Mutating an antibody Fv against DNA polymerase subunit beta

The target is DNA polymerase subunit beta from Rhodoferax sp.: MHTSLVSQLPDISALCEKYGAAHLELFGSATGAEFNPDSSDFDFLVELDTQIPGSRAKRWTELADALEQLLGRHVDLVNPCYIRNPYFLQAVNNSRTLIYDRQNTKAAG

The starting Fv, with heavy (HC) and light (LC) chains each numbered sequentially: VH: EVQLQQSGPELVKPGASVKMSCKASGYNFNRGAMNWVKQSHGKSLEWIGRILPITGLEFYNQKFKGKATLTVDKSSRTAHMELRSLTSADSALYFCVRILYNYDNITEYWGQGTTVTVSS VL: DILLTQSPAILSVSPGERVSFSCRASQSVLKVLHWYQQRTNGSPRLVIKYASTLDSGIPSRFSGSGSGTDFTLSINSVESEDIADYYCQQVLGYPYTFGGGTKLEIK

Modelled complex:
């Protein structure tokens, strides 16, 4: 994980809390893994808390936008439940790194 | 080109409050973060806190909780810091610091500073 | 709070000499440490980011090294424009903290 991203973990955790994410993981080139050589994007696996009232689609979009504005790069949010390509799934699993978990928020970093 | 213009010097009495501004130009105001830093007479630097303009989320050094309040006004592209219950210990130079992130890199812009003098 | 201790308080060198500034953290900050230069009546200016990366526009005579708890800023051939106070800052965890500074003087 890049040093600049480590310094932003408290901010990322606060955004996850604000928008009701249950789990957030980084994957792809931002982790230092060789999934996608294009390093222009941040790729996150995200699971939103289903017990929070309101639109999950709106929370998804707002979380992505807030992360983009914070991190200065385009952000792709991926729901792990929808990954069907086995080569993509294998690459994701080889690089995925925990960023935020609702039950362990104070230990992130 | 990013520029930060801070409000002018303040001469205030003990117990009063002061609100200073940091106006940003030449960039997307919602990006990155805005920090505030105190520089005391002995040249020591202290981080007061940080605000994320996109959401208004605030983070404070525990030392400054209750003393400082950070806000942003997106429409005027201005960040504000209010200091309350001023004492002589609050006399210092206060900087706003704009931090823009770009993957493995950062760019920082510092305002010129606002001097606060608390006198009896 | 992560304490940053800079030593010495004052460095006095002749023009063209190599100088090194020390910053020691009370616990590991990985490489999440910045170095700033502040000239008289000026705002701080980022010199080295993330322990070793030179900021844009900073002369190549500046360099940074270290990780964990011990960090060094170096100027390999000091020039008169380098007269300033130098500060380290950790930005790994809240509260962000600065060192007490080292003043560079030219003999």
């Amino acid at each position: 994980m890049h040093t600049s991203l480590v310094s932003q973990l408290p901010d990322i955790s606060a955004l996850c809390e604000k928008y009701g994410a249950a789990h957030l993981e980084l994957f792809g080139s931002a982790t230092g893994a060789e999934f996608n050589p294009d390093s222009s994007d941040f790729d996150f696996l995200v699971e939103l808390d289903t017990q929070i009232p309101g639109s999950r689609a709106k929370r998804w979009t707002e979380l992505a936008d807030a992360l983009e504005q914070l991190l200065g790069r385009h952000v792709d949010l991926v729901n792990p439940c929808y990954i069907r390509n086995p080569y993509f799934l294998q690459a994701v699993n080889n690089s995925r790194t925990l960023i935020y978990d609702r039950q362990n928020t104070k230990a992130a970093g | 080109e990013v520029q930060l213009q801070q409000s002018g010097p303040e001469l205030v009495k003990p117990g009063a409050s002061v609100k200073m501004s940091c106006k940003a130009s030449g960039y997307n105001f919602n990006r990155g973060a805005m920090n505030w830093v105190k520089q005391s007479h002995g040249k020591s630097l202290e981080w007061i806190g940080r605000i994320l303009p996109i959401t208004g989320l605030e983070f404070y050094n525990q030392k400054f909780k209750g003393k400082a309040t950070l806000t942003v006004d997106k429409s005027s592209r201005t960040a504000h810091m209010e200091l309350r219950s001023l004492t002589s210990a609050d006399s210092a130079l206060y900087f706003c610091v704009r931090i823009l992130y770009n993957y493995d890199n950062i760019t920082e812009y510092w305002g010129q500073g606002t001097t606060v003098t608390v006198s009896s | 709070d992560i304490l940053l201790t800079q030593s010495p308080a004052i460095l006095s060198v002749s023009p063209g000499e190599r100088v090194s500034f020390s910053c020691r953290a009370s616990q590991s900050v990985l490489k999440v440490l910045h170095w700033y230069q502040q000239r008289t009546n000026g705002s701080p200016r980022l010199v080295i980011k993330y322990a070793s990366t030179l900021d844009s526009g900073i002369p190549s005579r500046f360099s940074g090294s270290g990780s964990g708890t011990d960090f060094t800023l170096s100027i390999n051939s000091v020039e008169s424009e380098d007269i300033a106070d130098y500060y380290c800052q950790q930005v790994l965890g809240y509260p962000y903290t600065f060192g007490g500074g080292t003043k560079l003087e030219i003999k």

All structures and binding changes here are computed, not measured, and reflect how a prediction model judges each variant's interface.

Trial 1. True or false: a variant with phenylalanine in place of HC Tyr101 and lysine in place of HC Tyr103 outperforms the starting design.

Prediction: False, it does far worse. HC Tyr101 originally rests against target Gln8, Leu70 and Leu71, while HC Tyr103 hydrogen-bonds to target His2 and contacts Ala30, Phe42 and Arg73. The variant cannot be placed reliably, and neither mutation can be blamed alone. The starting design remains the running best.

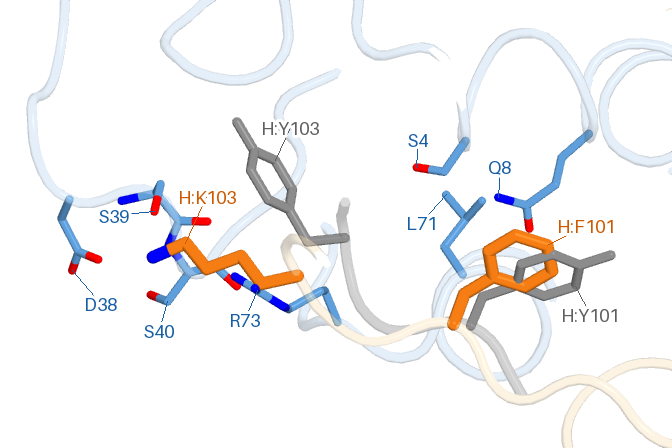
HC Lys103 and Phe101 are laid onto the earlier pose near target Ser4, Gln8, Leu71 and Arg73, with old side chains gray, new ones orange and target residues blue. The close-ups each come from a single predicted structure, whose polar contacts are dashed; the description keeps to bonds found in a majority of the models.

Trial 2. Briefly: what does valine in place of HC Thr55 do to binding?

Prediction: It improves it. Both side chains lie against target Leu15, Lys18 and Tyr19. Valine exchanges a hydroxyl for a methyl, which probably suits this largely nonpolar stretch of helix. LC Tyr50 also gains a hydrogen bond to target Ser7. The mutation is kept.

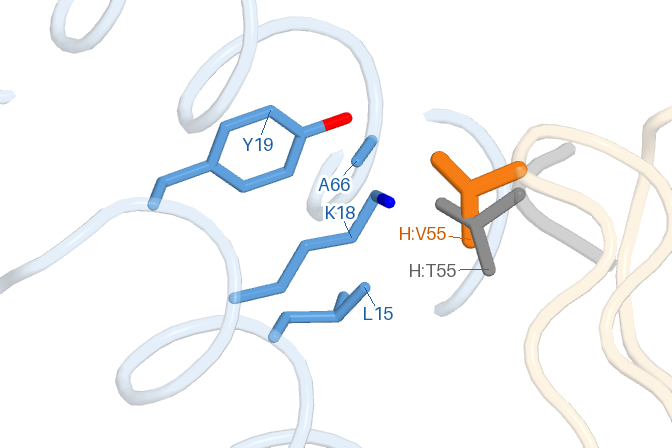
Valine replaces HC Thr55 beside target Leu15, Lys18 and Tyr19.

Trial 3. Could you say whether threonine in place of HC Leu52 improves or spoils binding?

Prediction: It spoils it badly. The leucine touches target Asp11 and Leu15, and with threonine no dependable pose emerges. A shorter, more polar side chain may cover this surface poorly. Leucine stays.

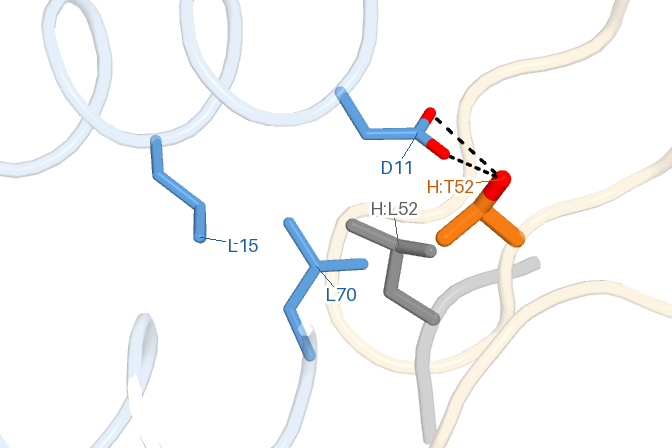
Threonine replaces HC Leu52 near target Asp11, Leu15 and Leu70.

Trial 4. Is a variant with serine in place of HC Phe59 and glutamine in place of LC Leu92 worse at binding than the running best?

Prediction: No, it is about equivalent. Serine gives up the ring's contact with target Ala14. Glutamine only grazes target Val6, where leucine grazes Val6 and Pro10. LC Tyr96 gains a hydrogen bond to the backbone of target Ser7, perhaps offsetting the losses. Neither mutation is kept.

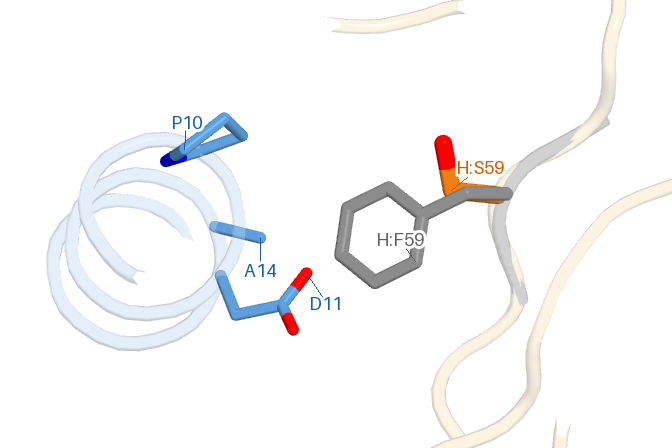
Serine replaces HC Phe59 near target Pro10, Asp11 and Ala14.

Trial 5. What is the verdict on isoleucine in place of both HC Tyr103 and LC Val32?

Prediction: Strongly detrimental. In the running best, the tyrosine sits against target His2, Phe35 and Phe42, and the valine against target Thr3 and Ser7. The variant has no trustworthy pose, so its contacts cannot explain the decline. Both mutations are dropped.

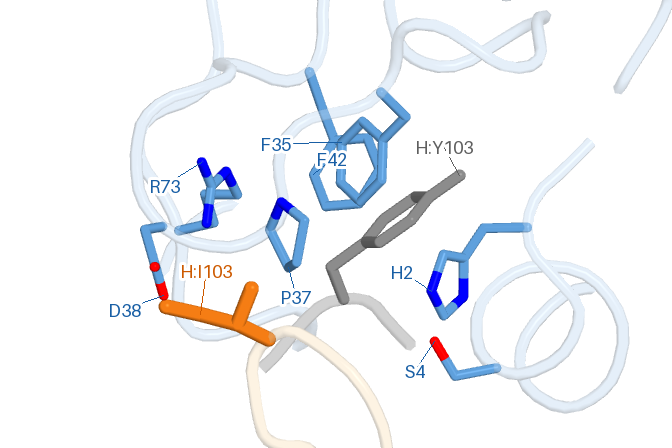
Isoleucine replaces HC Tyr103 near target His2, Phe35 and Phe42.

Trial 6. True or false: a variant with glycine in place of HC Tyr103 outperforms the running best.

Prediction: True, it does better. The ring's contacts with target His2, Phe35 and Phe42 disappear, as does the hydrogen bond to the backbone of Ala30, leaving only a backbone hydrogen bond to target Ser4. These losses do not explain a gain, though glycine's flexibility may let the loop settle with less strain. Glycine is carried forward.

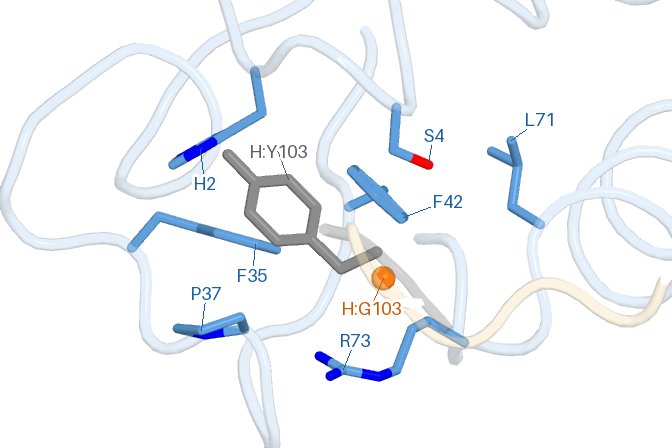
Glycine replaces HC Tyr103 near target His2, Ser4, Phe35 and Phe42.

Trial 7. Briefly: how does binding respond to alanine in place of HC Gly32 and phenylalanine in place of HC Asp104?

Prediction: It is greatly impaired. Where aspartate touches target His2 and Pro37, phenylalanine reaches His2, Ser4, Ala30, Phe35 and Phe42, and it takes over the backbone hydrogen bond to target Ser4 from HC Gly103. Alanine loses glycine's backbone-to-backbone hydrogen bond with target Gln69. That loss or the ring's bulk could be responsible. Neither mutation is kept.

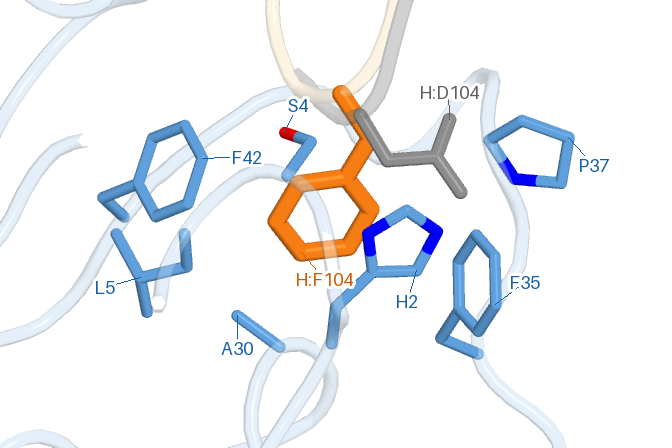
Phenylalanine replaces HC Asp104 among target His2, Ser4, Phe35 and Phe42.

Trial 8. Would you tell me whether serine in place of HC Arg31 tends to improve or spoil binding?

Prediction: It seems to do neither. Arginine only brushes target Gln69 and Gly72, whereas serine hydrogen-bonds to Gln69. The new bond may be worth little more than the bonds to water it replaces. Arginine stays.

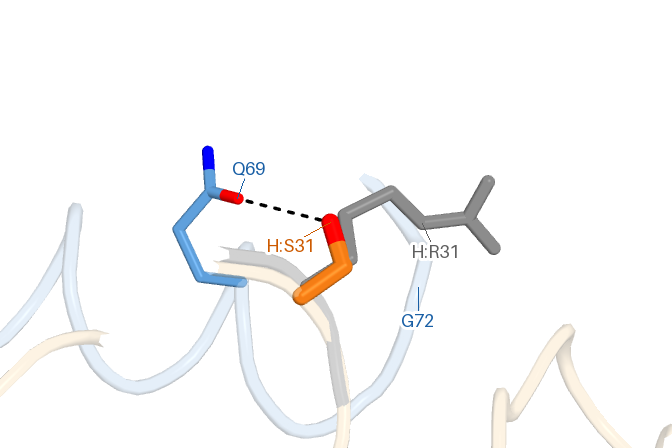
Serine replaces HC Arg31 beside target Gln69 and Gly72.

Trial 9. Is a variant with aspartate in place of both HC Gly103 and LC Tyr50 worse at binding than the running best?

Prediction: Yes, it is far worse. HC Asp103 forms a salt bridge with target Arg73 but loses the backbone bond to target Ser4, and HC Asn102 loses its own hydrogen bond to that arginine. LC Asp50 hydrogen-bonds to target Thr3, giving up tyrosine's packing against Thr3 and Ser4 and its bond to Ser7. The new polar contacts plausibly fail to repay these losses and the cost of stripping water from two charges. Both mutations are dropped.

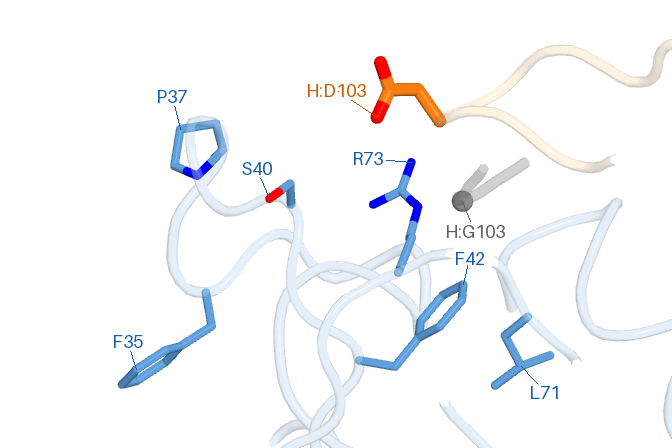
Aspartate replaces HC Gly103 near target Phe42, Leu71 and Arg73.

Trial 10. What is the verdict on methionine in place of HC Leu52 and isoleucine in place of HC Tyr101?

Prediction: Detrimental. Methionine keeps the contact with target Asp11 and adds Leu15. Isoleucine still meets target Gln8 but no longer reaches Leu70 and Leu71, and HC Phe59 loses touch with target Ala14. Uncovering the two leucines is a plausible cause, though the trial does not isolate it. The running best is unchanged.

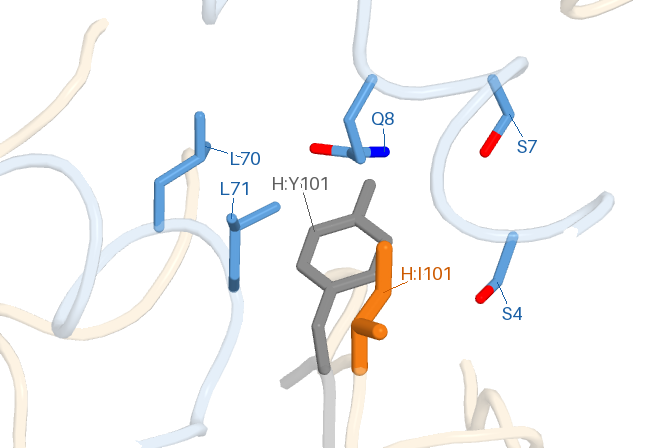
Isoleucine replaces HC Tyr101 near target Gln8, Leu70 and Leu71.

Trial 11. True or false: a variant with glutamine in place of HC Arg31 and methionine in place of HC Asp104 outperforms the running best.

Prediction: False, it underperforms. Glutamine settles against target Gly72, while methionine trades target His2 and Pro37 for Leu5, Ala30, Phe35 and Phe42. HC Asn30 gains a hydrogen bond to target Gln69, but HC Gly32 switches its backbone bond from target Gln69 to Leu70, and LC Tyr94 loses its bond to target Asp11. This suggests a shifted fit that outweighs the added packing. Neither mutation is kept.

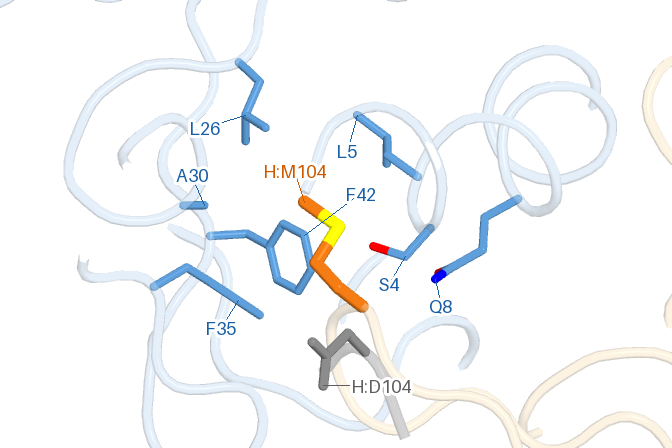
Methionine replaces HC Asp104 among target Leu5, Ala30, Phe35 and Phe42.

Trial 12. Briefly: what do threonine in place of HC Asn30 and leucine in place of HC Asp104 do to binding?

Prediction: They improve it. Threonine turns a glancing contact with target Gln69 into a hydrogen bond. Leucine keeps target His2, exchanges Pro37 for Phe35 and Phe42, and takes over the backbone bond to Ser4. Phenylalanine and methionine reach these rings too, but leucine may do so without disturbing the bond between HC Gly32 and target Gln69. The credit belongs to the pair, and both are carried forward.

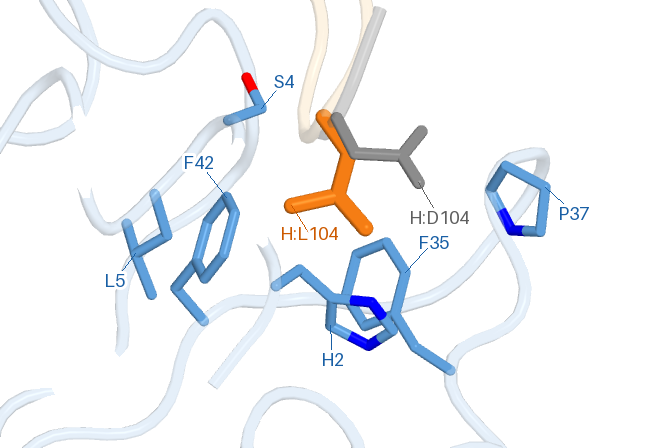
Leucine replaces HC Asp104 beside target His2, Ser4, Phe35 and Phe42.

Trial 13. Could you say whether tyrosine in place of HC Asn105, together with leucine in place of LC Tyr94, improves or spoils binding?

Prediction: The pair spoils it. HC Tyr105 reaches target Pro37, where asparagine has no lasting contact. LC Leu94 still lies against target Pro10 but has no hydroxyl to bond with Asp11, which probably costs more than the new contact returns. Both mutations are dropped.

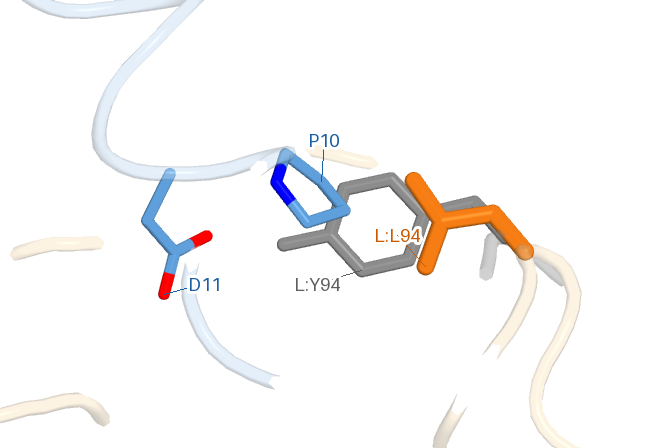
Leucine replaces LC Tyr94 beside target Pro10 and Asp11.

Trial 14. Is a variant with glycine in place of HC Ile54 and asparagine in place of LC Lys31 worse at binding than the running best?

Prediction: No, the two are about level. Isoleucine rests on target Ala66 and Gln69, whereas glycine only skims Gln69, and HC Thr30 loses its bond there. Asparagine hydrogen-bonds to target Thr3, which lysine hardly reaches. Gains and losses appear to cancel, and neither mutation is kept.

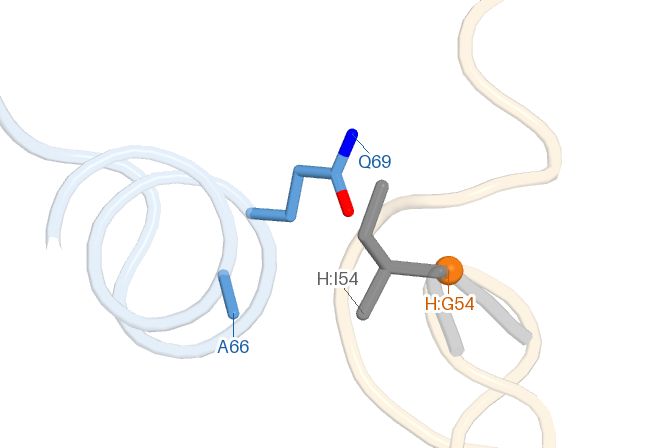
Glycine replaces HC Ile54 near target Ala66 and Gln69.

Trial 15. What is the verdict on alanine in place of HC Ile54 and isoleucine in place of HC Leu57?

Prediction: Beneficial. Alanine lets go of target Ala66 but holds Gln69. HC Ile57 extends leucine's contact with target Ala14 to Leu15 and Lys18. HC Phe59 also gains target Asp11, while HC Leu52 loses target Leu15. Closer packing along this helix may explain the gain, though neither mutation is tested alone. Both are kept.

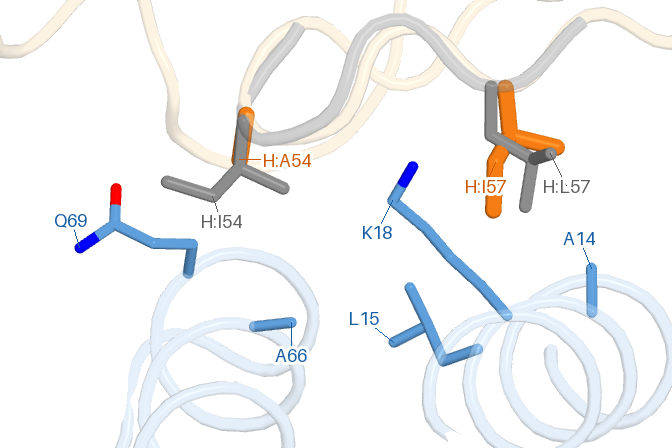
Alanine replaces HC Ile54 and isoleucine replaces HC Leu57 near target Ala14, Leu15, Lys18, Ala66 and Gln69.

The overall best design carries HC Thr30, Ala54, Val55, Ile57, Gly103 and Leu104, and is predicted to bind far better than the start: VH: EVQLQQSGPELVKPGASVKMSCKASGYNFTRGAMNWVKQSHGKSLEWIGRILPAVGIEFYNQKFKGKATLTVDKSSRTAHMELRSLTSADSALYFCVRILYNGLNITEYWGQGTTVTVSS VL: DILLTQSPAILSVSPGERVSFSCRASQSVLKVLHWYQQRTNGSPRLVIKYASTLDSGIPSRFSGSGSGTDFTLSINSVESEDIADYYCQQVLGYPYTFGGGTKLEIK

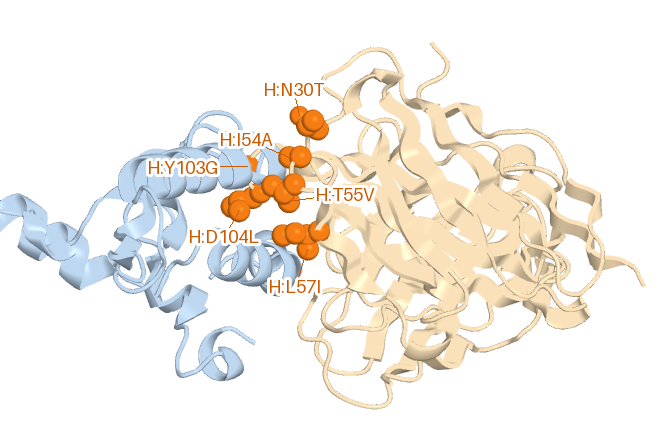
The final complex shows the target in pale blue and the binder in pale orange, with side chains that differ from the start as orange spheres.

Against this target, the predictions favor nonpolar side chains at HC 52, 55 and 57, covering the target helix from Asp11 to Tyr19. They also favor polar partners for target Asp11, supplied by HC Arg50 and LC Tyr94. In the HC loop spanning 101 to 104, the preferred arrangement is tyrosine over target Leu70 and Leu71, asparagine bonded to target Arg73, a glycine, and leucine against target His2, Phe35 and Phe42. HC Thr30 and the backbone of HC Gly32 hold target Gln69, while LC Val32 and LC Tyr50 together cover target Thr3, Ser4 and Ser7. HC 31, 54 and 59 appear more tolerant.

The predictions disfavor threonine at HC 52. Less certainly, because the evidence comes from paired mutations, they disfavor enlarging HC Gly32, placing charged or branched side chains at HC 103, and removing the tyrosines at HC 101, LC 50 or LC 94. Added packing seems to help most when the existing hydrogen bonds to target Asp11 and Gln69 survive.